# Nanobody substitutions against Filamin-A

The target is Filamin-A from Entomobryomorpha, possibly a single domain of it: MIFATGRALREGTARGQNNFKLFVENPADELDVCLHLDVGIEGPGKSQLTTQNFGNGTISVNYRVAKEGPYIINVTYQGKHVAGSPFHIKVR

The starting nanobody, numbered sequentially along its chain: QVQLVESGGGLVQPGGSLRLSCAASGFTISDSIMGWYRQAPGKQRELVARFSSGGSAYYADSVKGRFTISGDNAKNTVYLQMNSLKPEDTAVYYCNALVARRGSRLTFKAYWGQGTQVTVSS

Predicted starting complex, target first:
Amino acid sequence: MIFATGRALREGTARGQNNFKLFVENPADELDVCLHLDVGIEGPGKSQLTTQNFGNGTISVNYRVAKEGPYIINVTYQGKHVAGSPFHIKVR
Amino acid sequence: QVQLVESGGGLVQPGGSLRLSCAASGFTISDSIMGWYRQAPGKQRELVARFSSGGSAYYADSVKGRFTISGDNAKNTVYLQMNSLKPEDTAVYYCNALVARRGSRLTFKAYWGQGTQVTVSS
Repeated sequence: MIFATGRALREGTARGQNNFKLFVENPADELDVCLHLDVGIEGPGKSQLTTQNFGNGTISVNYRVAKEGPYIINVTYQGKHVAGSPFHIKVR
Repeated sequence: QVQLVESGGGLVQPGGSLRLSCAASGFTISDSIMGWYRQAPGKQRELVARFSSGGSAYYADSVKGRFTISGDNAKNTVYLQMNSLKPEDTAVYYCNALVARRGSRLTFKAYWGQGTQVTVSS
């Protein structure tokens, strides 16, 4: 089981730091969960996702986007959207 | 190309210590999730310890207080210090890296070393 949360899943800043978190309920399962995880971002501008994993079932995800506008973040596990996904984001 | 090469395994008496090393090439450990797993005969592979360069470490309950995971970014090497070893720690120990792909999509790929045998016996 994996959850996504954070203000950055609702709103973000162009060319800024935009961070949200993914939580894996059981940290011992993190390897298997990550191998079936897919996070995508779509929108009007060029986008890049990066990550920092703390090794305790928490994954910090950063996105940078070049343009203001509406973006969509898709978080899927084993091909299925996690709760709340797709996330519709307003980037200012 | 990604490679992980473990070393430091061997035969040790109960109560003894070993330090395992995992030399990584083809990627930077500071950008990855690094871990140690072990597999005893007839058992499933289990997580022993995992950390990221962000400073957090996770340990299986069976090894807490006895094992320490650490990294040396300059040598691109991850270590597992194993103290107070017990016969139940006998297993092949594997280094693992979860490497994220960059871009507008985030996915992970796992890489594994060949393993190093640790045997704890009197």

All structures and effects on binding described here are computed predictions, not laboratory measurements.

## Variant 1

Changing the binder's Arg102 to Glu, in CDR3, scores above the starting design. The arginine only grazes target Leu49, whereas the glutamate rests against target Thr50 and hydrogen bonds to the backbone of Thr51. A carboxylate can accept a bond from a backbone NH, which probably helps fasten the loop to this strand. The variant becomes the baseline, the best design so far and the parent of the substitutions that follow.

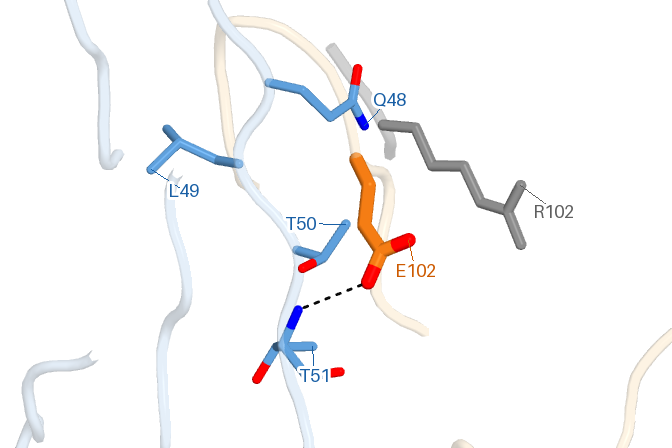
Arg102 to Glu beside target Leu49, Thr50 and Thr51, with the old side chain gray, the new one orange and target residues blue. Here and below, any dashes link polar atoms that lie close in one sampled model; the discussion ignores those that don't recur across predictions.

## Variant 2

With Thr107 to Ile in CDR3, the design scores below the baseline. Threonine lies against target Asp38, but isoleucine gives up that contact and only brushes target Leu37. A small polar side chain is plausibly a better neighbor for the aspartate than a larger hydrocarbon. Thr107 stays.

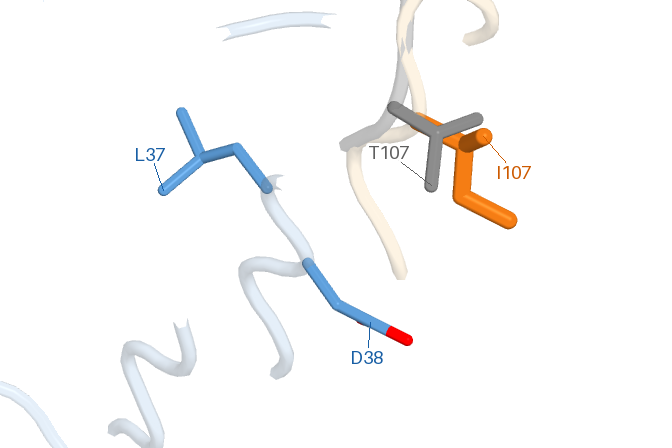
Thr107 to Ile near target Leu37 and Asp38.

## Variant 3

Arg105 to Ile, also in CDR3, scores far below the baseline. The arginine forms a salt bridge with target Asp38, and with isoleucine in its place the complex cannot be modelled reliably. Isoleucine has neither the charge nor the reach for that pairing, which is the likely cause. The substitution is discarded.

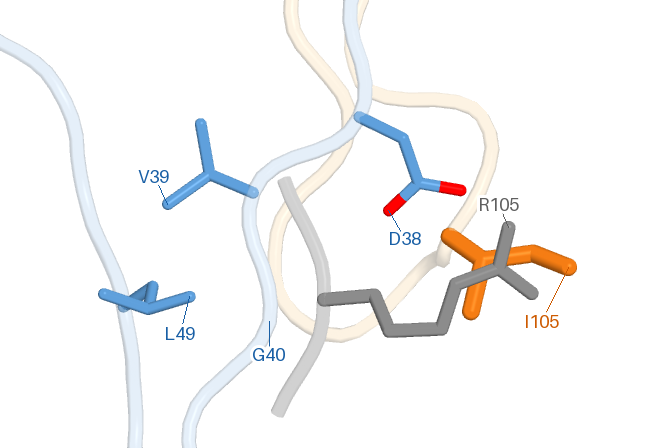
Arg105 to Ile, overlaid on the baseline pose, near target Asp38, Val39 and Gly40.

## Variant 4

Ser52 to Thr in CDR2, together with Glu102 to Ser and Ser104 to Thr in CDR3, scores below the baseline. Thr52 settles against target Gly55 and Asn56, where serine only skims Phe54 and Gly55. Thr104 preserves the main-chain hydrogen bond to target Ile41. Ser102 still meets target Thr50 but loses the bond to the Thr51 backbone. That loss is a reasonable suspect, although the substitutions are not tested separately. None is kept.

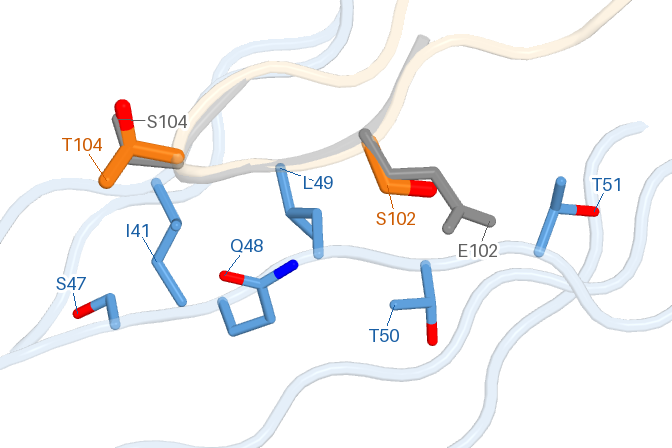
Ser104 to Thr and Glu102 to Ser, with target Ile41, Thr50 and Thr51.

## Variant 5

This variant combines Arg50 to Tyr and Tyr58 to Phe in CDR2 with Phe108 to Pro in CDR3, and it scores far below the baseline. No dependable binding arrangement emerges.

In the baseline, Arg50 forms a salt bridge with target Glu30 and a hydrogen bond to the backbone of Pro27, while Tyr58 leans on that proline. Phe108 covers target Cys34, Leu37 and Ile59. Removing the positive charge could be costly, as could trading a large aromatic ring for a proline that constrains the loop. The blame cannot be divided, and the baseline stands.

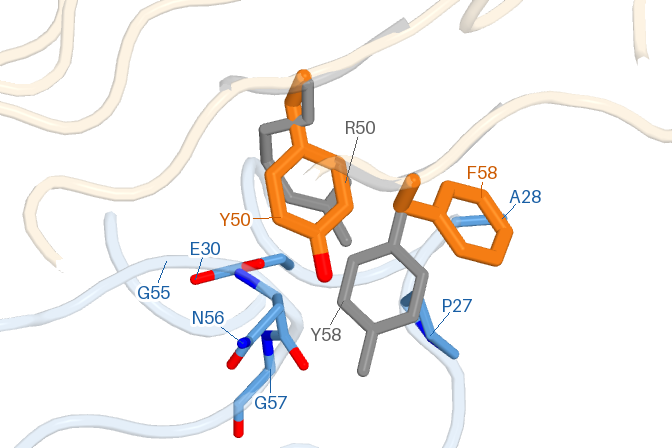
Arg50 to Tyr and Tyr58 to Phe, overlaid on the baseline pose, near target Pro27, Ala28 and Glu30.

## Variant 6

Gly103 to Arg in CDR3 gives a design that scores far below the baseline. Both residues make the same main-chain hydrogen bond with target Leu49, so the contacts do not explain the drop. The loop may need a backbone shape that glycine adopts easily, or it may have little room for a side chain here. Gly103 remains.

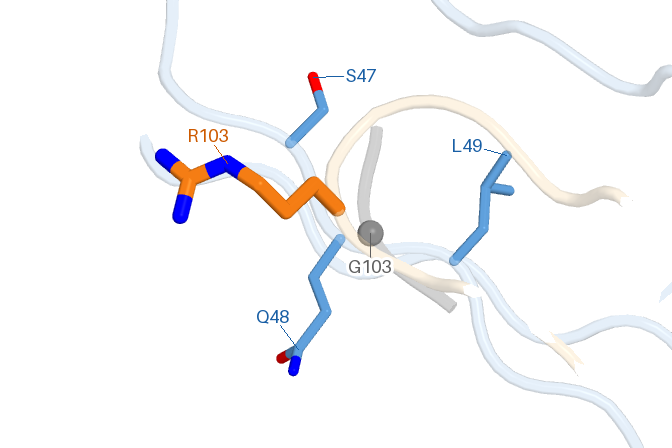
Gly103 to Arg beside target Ser47, Gln48 and Leu49.

## Variant 7

In CDR1, Ile33 to Phe scores about level with the baseline. Isoleucine makes only a glancing contact with target Glu30, while the phenyl ring spreads over target Gln52, Asn53 and Phe54. Binder Tyr58 also picks up target Ala28. The added contact brings no clear gain in predicted binding, perhaps because much of the surface under the ring is polar. The substitution is not carried forward.

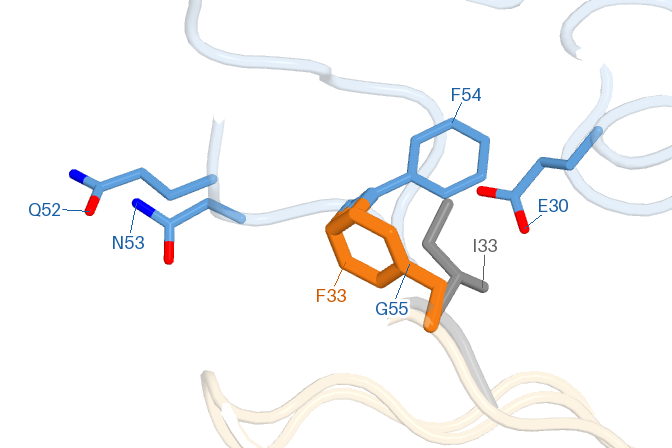
Ile33 to Phe with target Glu30, Gln52, Asn53 and Phe54.

## Variant 8

When Leu106 to Phe is introduced in CDR3, the design scores below the baseline. Either residue bonds through its main chain to target Val39 and sets its side chain among Val39, Leu49, Thr51 and Val61. Binder Glu102 even gains a hydrogen bond to target Thr51. These contacts offer no reason for the decline, though a rigid ring may fit this largely hydrophobic site less comfortably than a branched aliphatic chain. The baseline keeps leucine.

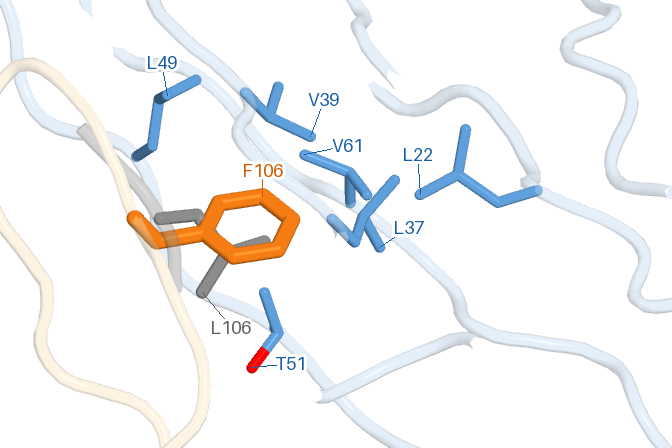
Leu106 to Phe among target Val39, Leu49, Thr51 and Val61.

## Variant 9

Ser32 to Val in CDR1 accompanies Arg105 to Phe and Ala110 to Gln in CDR3, and the combination scores far below the baseline. Its placement on the target is uncertain. In the baseline, Ser32 has no lasting contact, Ala110 sits against target Leu35, and Arg105 pairs with target Asp38. Losing that charge pair could be enough, judging from variant 3, but a larger polar residue beside Leu35 may also hurt. All three are dropped.

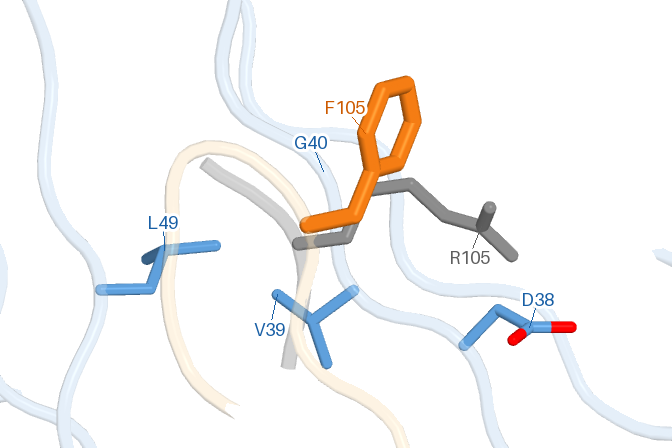
Arg105 to Phe near target Asp38, Val39 and Gly40.

## Variant 10

On its own, Arg105 to Asn scores far below the baseline. The model again finds no trustworthy arrangement for the complex. Asparagine can hydrogen bond, but it is short and neutral and cannot reproduce the salt bridge to target Asp38. Alongside the isoleucine and phenylalanine results, this suggests that the position needs a long, positively charged side chain and that polarity alone is insufficient. Arg105 is retained.

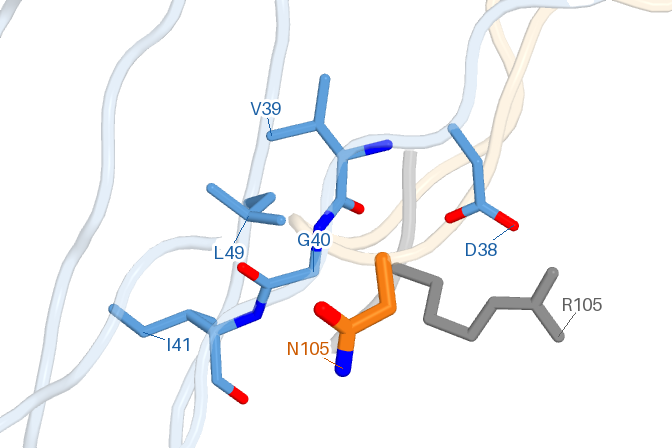
Arg105 to Asn, overlaid on the baseline pose, near target Asp38, Val39 and Gly40.

## Variant 11

Made together, Ile33 to Val, Ser52 to Leu and Leu106 to Pro score far below the baseline. The nanobody has no well-defined position on the target. Ile33 and Ser52 make only light contacts in the baseline, whereas Leu106 both fills a hydrophobic site and bonds to the backbone of target Val39. Proline lacks a backbone NH and disrupts strand pairing, making it the likeliest cause, though its effect is not isolated. The set is rejected.

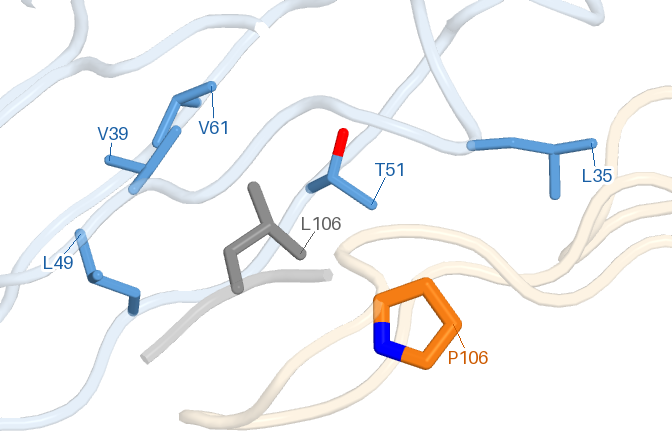
Leu106 to Pro, overlaid on the baseline pose, among target Val39, Leu49, Thr51 and Val61.

## Variant 12

A design carrying Ser52 to Arg scores much the same as the baseline. The serine lightly touches target Phe54 and Gly55, and the longer arginine lies along Phe54. Its charge finds no salt-bridge partner, which may be why the closer contact makes little difference. This CDR2 position appears to have room for a long, flexible residue, but the substitution is not adopted.

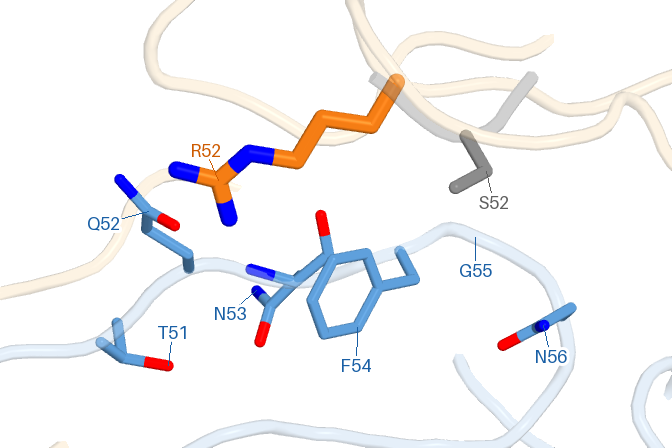
Ser52 to Arg near target Phe54, Gly55 and Asn56.

## Variant 13

Asp31 to Thr and Ser32 to Ala in CDR1, plus Lys109 to Glu in CDR3, score on a par with the baseline. Neither CDR1 position holds a persistent contact before or after, and residue 109 just grazes target Leu35 with either charge. These side chains seem to lie outside the working interface, so even a charge reversal is tolerated. The baseline is unchanged.

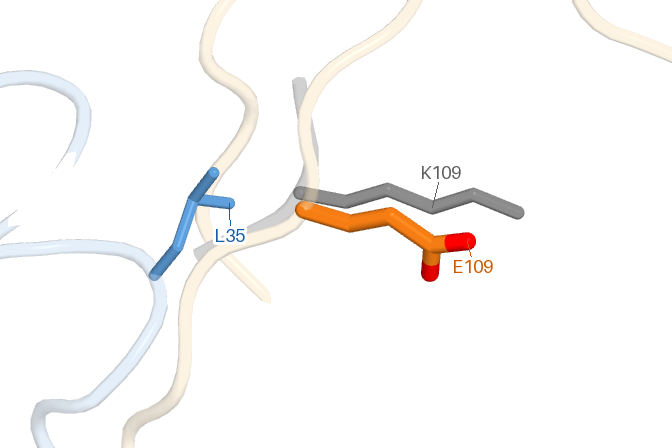
Lys109 to Glu beside target Leu35.

## Variant 14

For Tyr58 to Arg in CDR2, the design scores roughly even with the baseline. The tyrosine ring rests on target Pro27, while arginine only brushes Pro27 and Asn56. Binder Phe108 also loses its contact with target Leu37. Aromatic rings often sit well against proline, but this pairing apparently contributes little to predicted binding. Tyr58 stays.

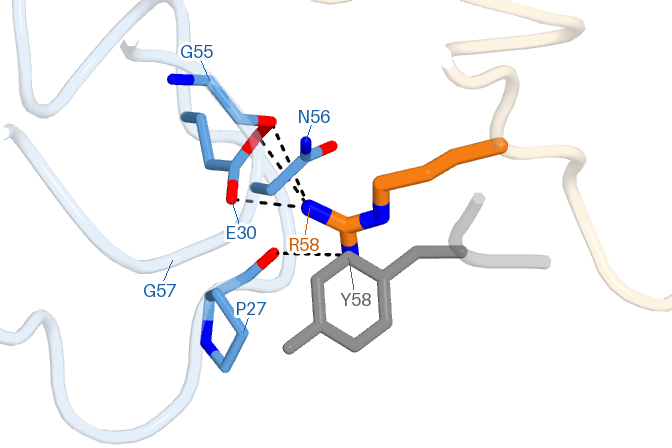
Tyr58 to Arg near target Pro27, Gly55 and Asn56.

## Variant 15

Combining Ile33 to Tyr, Leu106 to Thr and Thr107 to Gly yields a variant that scores far below the baseline. Its docking is too uncertain to read new contacts from. Threonine offers less hydrophobic surface than leucine to target Val39, Leu49 and Val61, and glycine removes the side chain beside target Asp38 while loosening the backbone. Since position 33 tolerates a ring in variant 7, the CDR3 pair is the more probable cause. Nothing is carried forward.

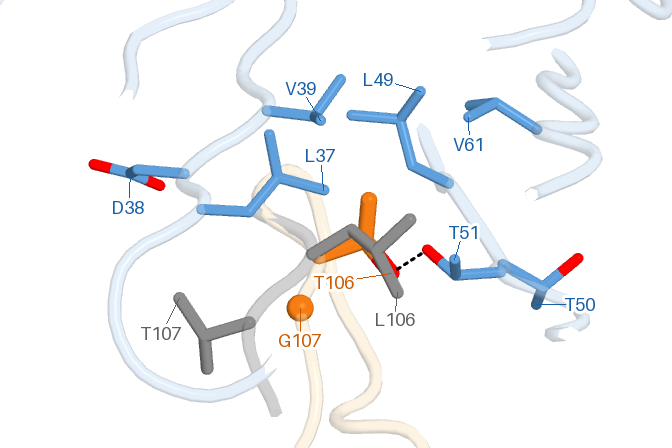
Leu106 to Thr and Thr107 to Gly, with target Asp38, Val39, Leu49 and Val61.

## Variant 16

The single substitution Gly103 to Asp scores far below the baseline. Glycine makes a main-chain hydrogen bond with target Leu49, but the aspartate variant cannot be placed with any certainty. Both a positive and a negative side chain fare poorly here, which points toward a need for glycine's small size or backbone freedom. Gly103 is kept.

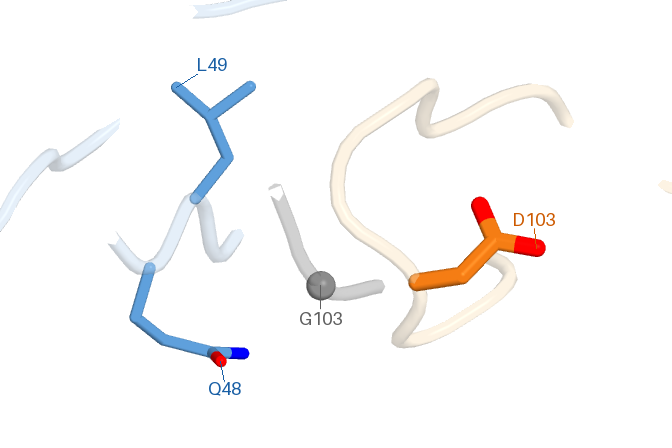
Gly103 to Asp, overlaid on the baseline pose, beside target Gln48 and Leu49.

## Variant 17

With Asp31 to Gly in CDR1, and Leu98 to Gly and Leu106 to Ile in CDR3, the design scores below the baseline. Leu98 covers target Leu31, Cys34 and Leu35, while Gly98 only skims Leu31 and Phe54. Gly31 gains a faint contact with target Phe54. Ile106 keeps the backbone bond to target Val39 and the contacts with Leu49 and Thr51, adding Thr50 but leaving the Val39 and Val61 side chains.

Elsewhere, binder Tyr37 loses target Leu31, and binder Arg50 gives up its contact and salt bridge with target Glu30 while gaining a bond to the Ala28 backbone. Removing Leu98 may unsettle this helical side of the site, though no single variant tests that. The baseline holds.

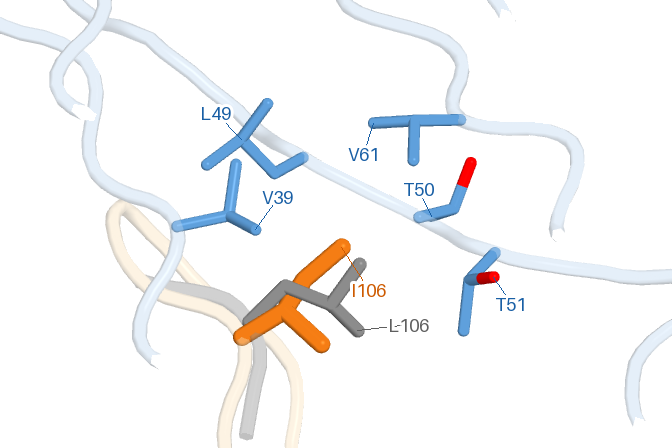
Leu106 to Ile among target Val39, Leu49, Thr50, Thr51 and Val61.

## Variant 18

Ser104 to Asp in CDR3 scores essentially level with the baseline. Both residues form a main-chain hydrogen bond with target Ile41. Because the interaction uses only the backbone, the side chain probably has some freedom, unlike at neighboring position 103. Ser104 remains.

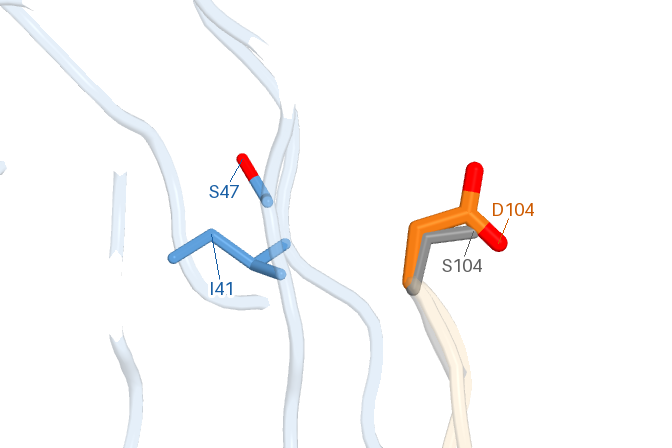
Ser104 to Asp near target Ile41 and Ser47.

## Variant 19

Ile33 to Val, Ser52 to Ala and Leu106 to Ile together score above the baseline. Val33 rests on target Phe54 and Gly55, replacing isoleucine's slight contact with Glu30, and Ala52 only brushes Phe54. Ile106 keeps the backbone bond to target Val39 and nestles against Leu49, Thr50, Thr51 and Val61.

Binder Leu98 and Ala100 now also meet target Phe54, and Glu102 adds a hydrogen bond to target Thr51. In exchange, Thr107 leaves target Asp38, Phe108 leaves target Leu37, and Arg50 lies less closely against target Glu30 while keeping the salt bridge. Smaller residues at 33 and 52 may let Phe54 settle into a hydrophobic cluster, but no substitution can be credited alone. All three are carried forward.

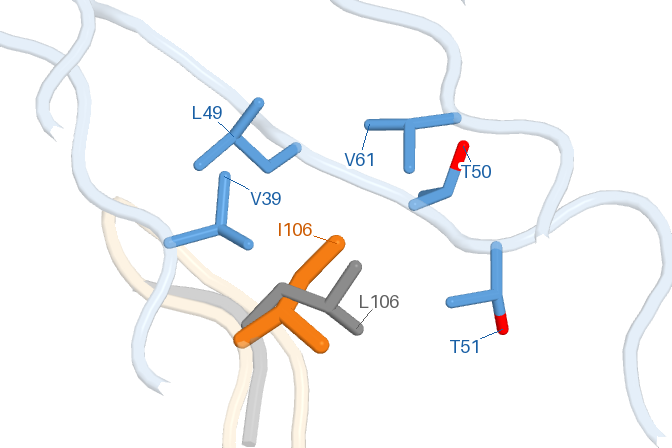
Leu106 to Ile with target Val39, Leu49, Thr50, Thr51 and Val61.

## What the predictions favor

Variant 19 is the best design overall. It carries Ile33 to Val, Ser52 to Ala, Arg102 to Glu and Leu106 to Ile, scores far above the starting nanobody, and has a confidently predicted interface.

Its sequence is: QVQLVESGGGLVQPGGSLRLSCAASGFTISDSVMGWYRQAPGKQRELVARFASGGSAYYADSVKGRFTISGDNAKNTVYLQMNSLKPEDTAVYYCNALVAREGSRITFKAYWGQGTQVTVSS

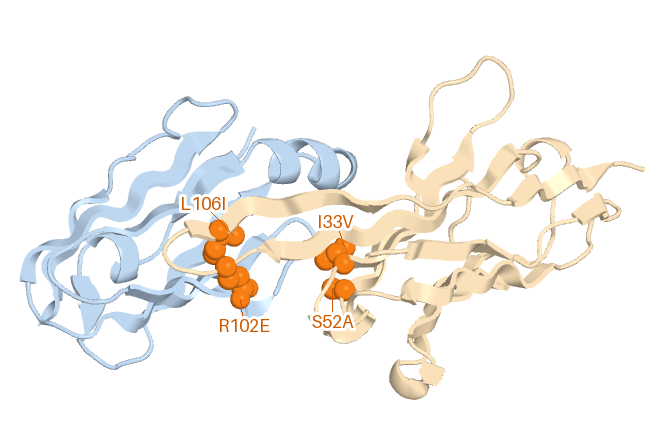
The final complex, with the target pale blue, the binder pale orange and side chains that differ from the start as orange spheres.

The predictions favor a CDR3 that pairs with the target's strands, with binder residues 103, 104 and 106 bonding to the backbone of target Leu49, Ile41 and Val39. The clearest side-chain preferences are glycine at 103 and arginine at 105, opposite target Asp38. Glutamate at 102 suits target Thr50 and Thr51, and leucine or isoleucine at 106 suits the site around target Leu49 and Val61. Threonine is preferred to isoleucine at 107.

The best design also covers target Leu31, Cys34, Leu35 and Phe54 with nonpolar side chains, including binder Val33, Tyr37, Leu98, Ala100, Phe108, Ala110 and Trp112, and pairs binder Arg50 with target Glu30. Support for these is less direct, as it comes from modelled contacts and combined substitutions.

The changes to avoid are a neutral residue at 105, a charged replacement for Gly103 and an aromatic ring at 106. Proline at 106 or 108, threonine at 106 and glycine at 98 or 107 are suspect, though seen only in combinations. Binder positions 31, 32, 52, 58, 104 and 109 look more forgiving, and added contact at the rim does not by itself improve predicted binding.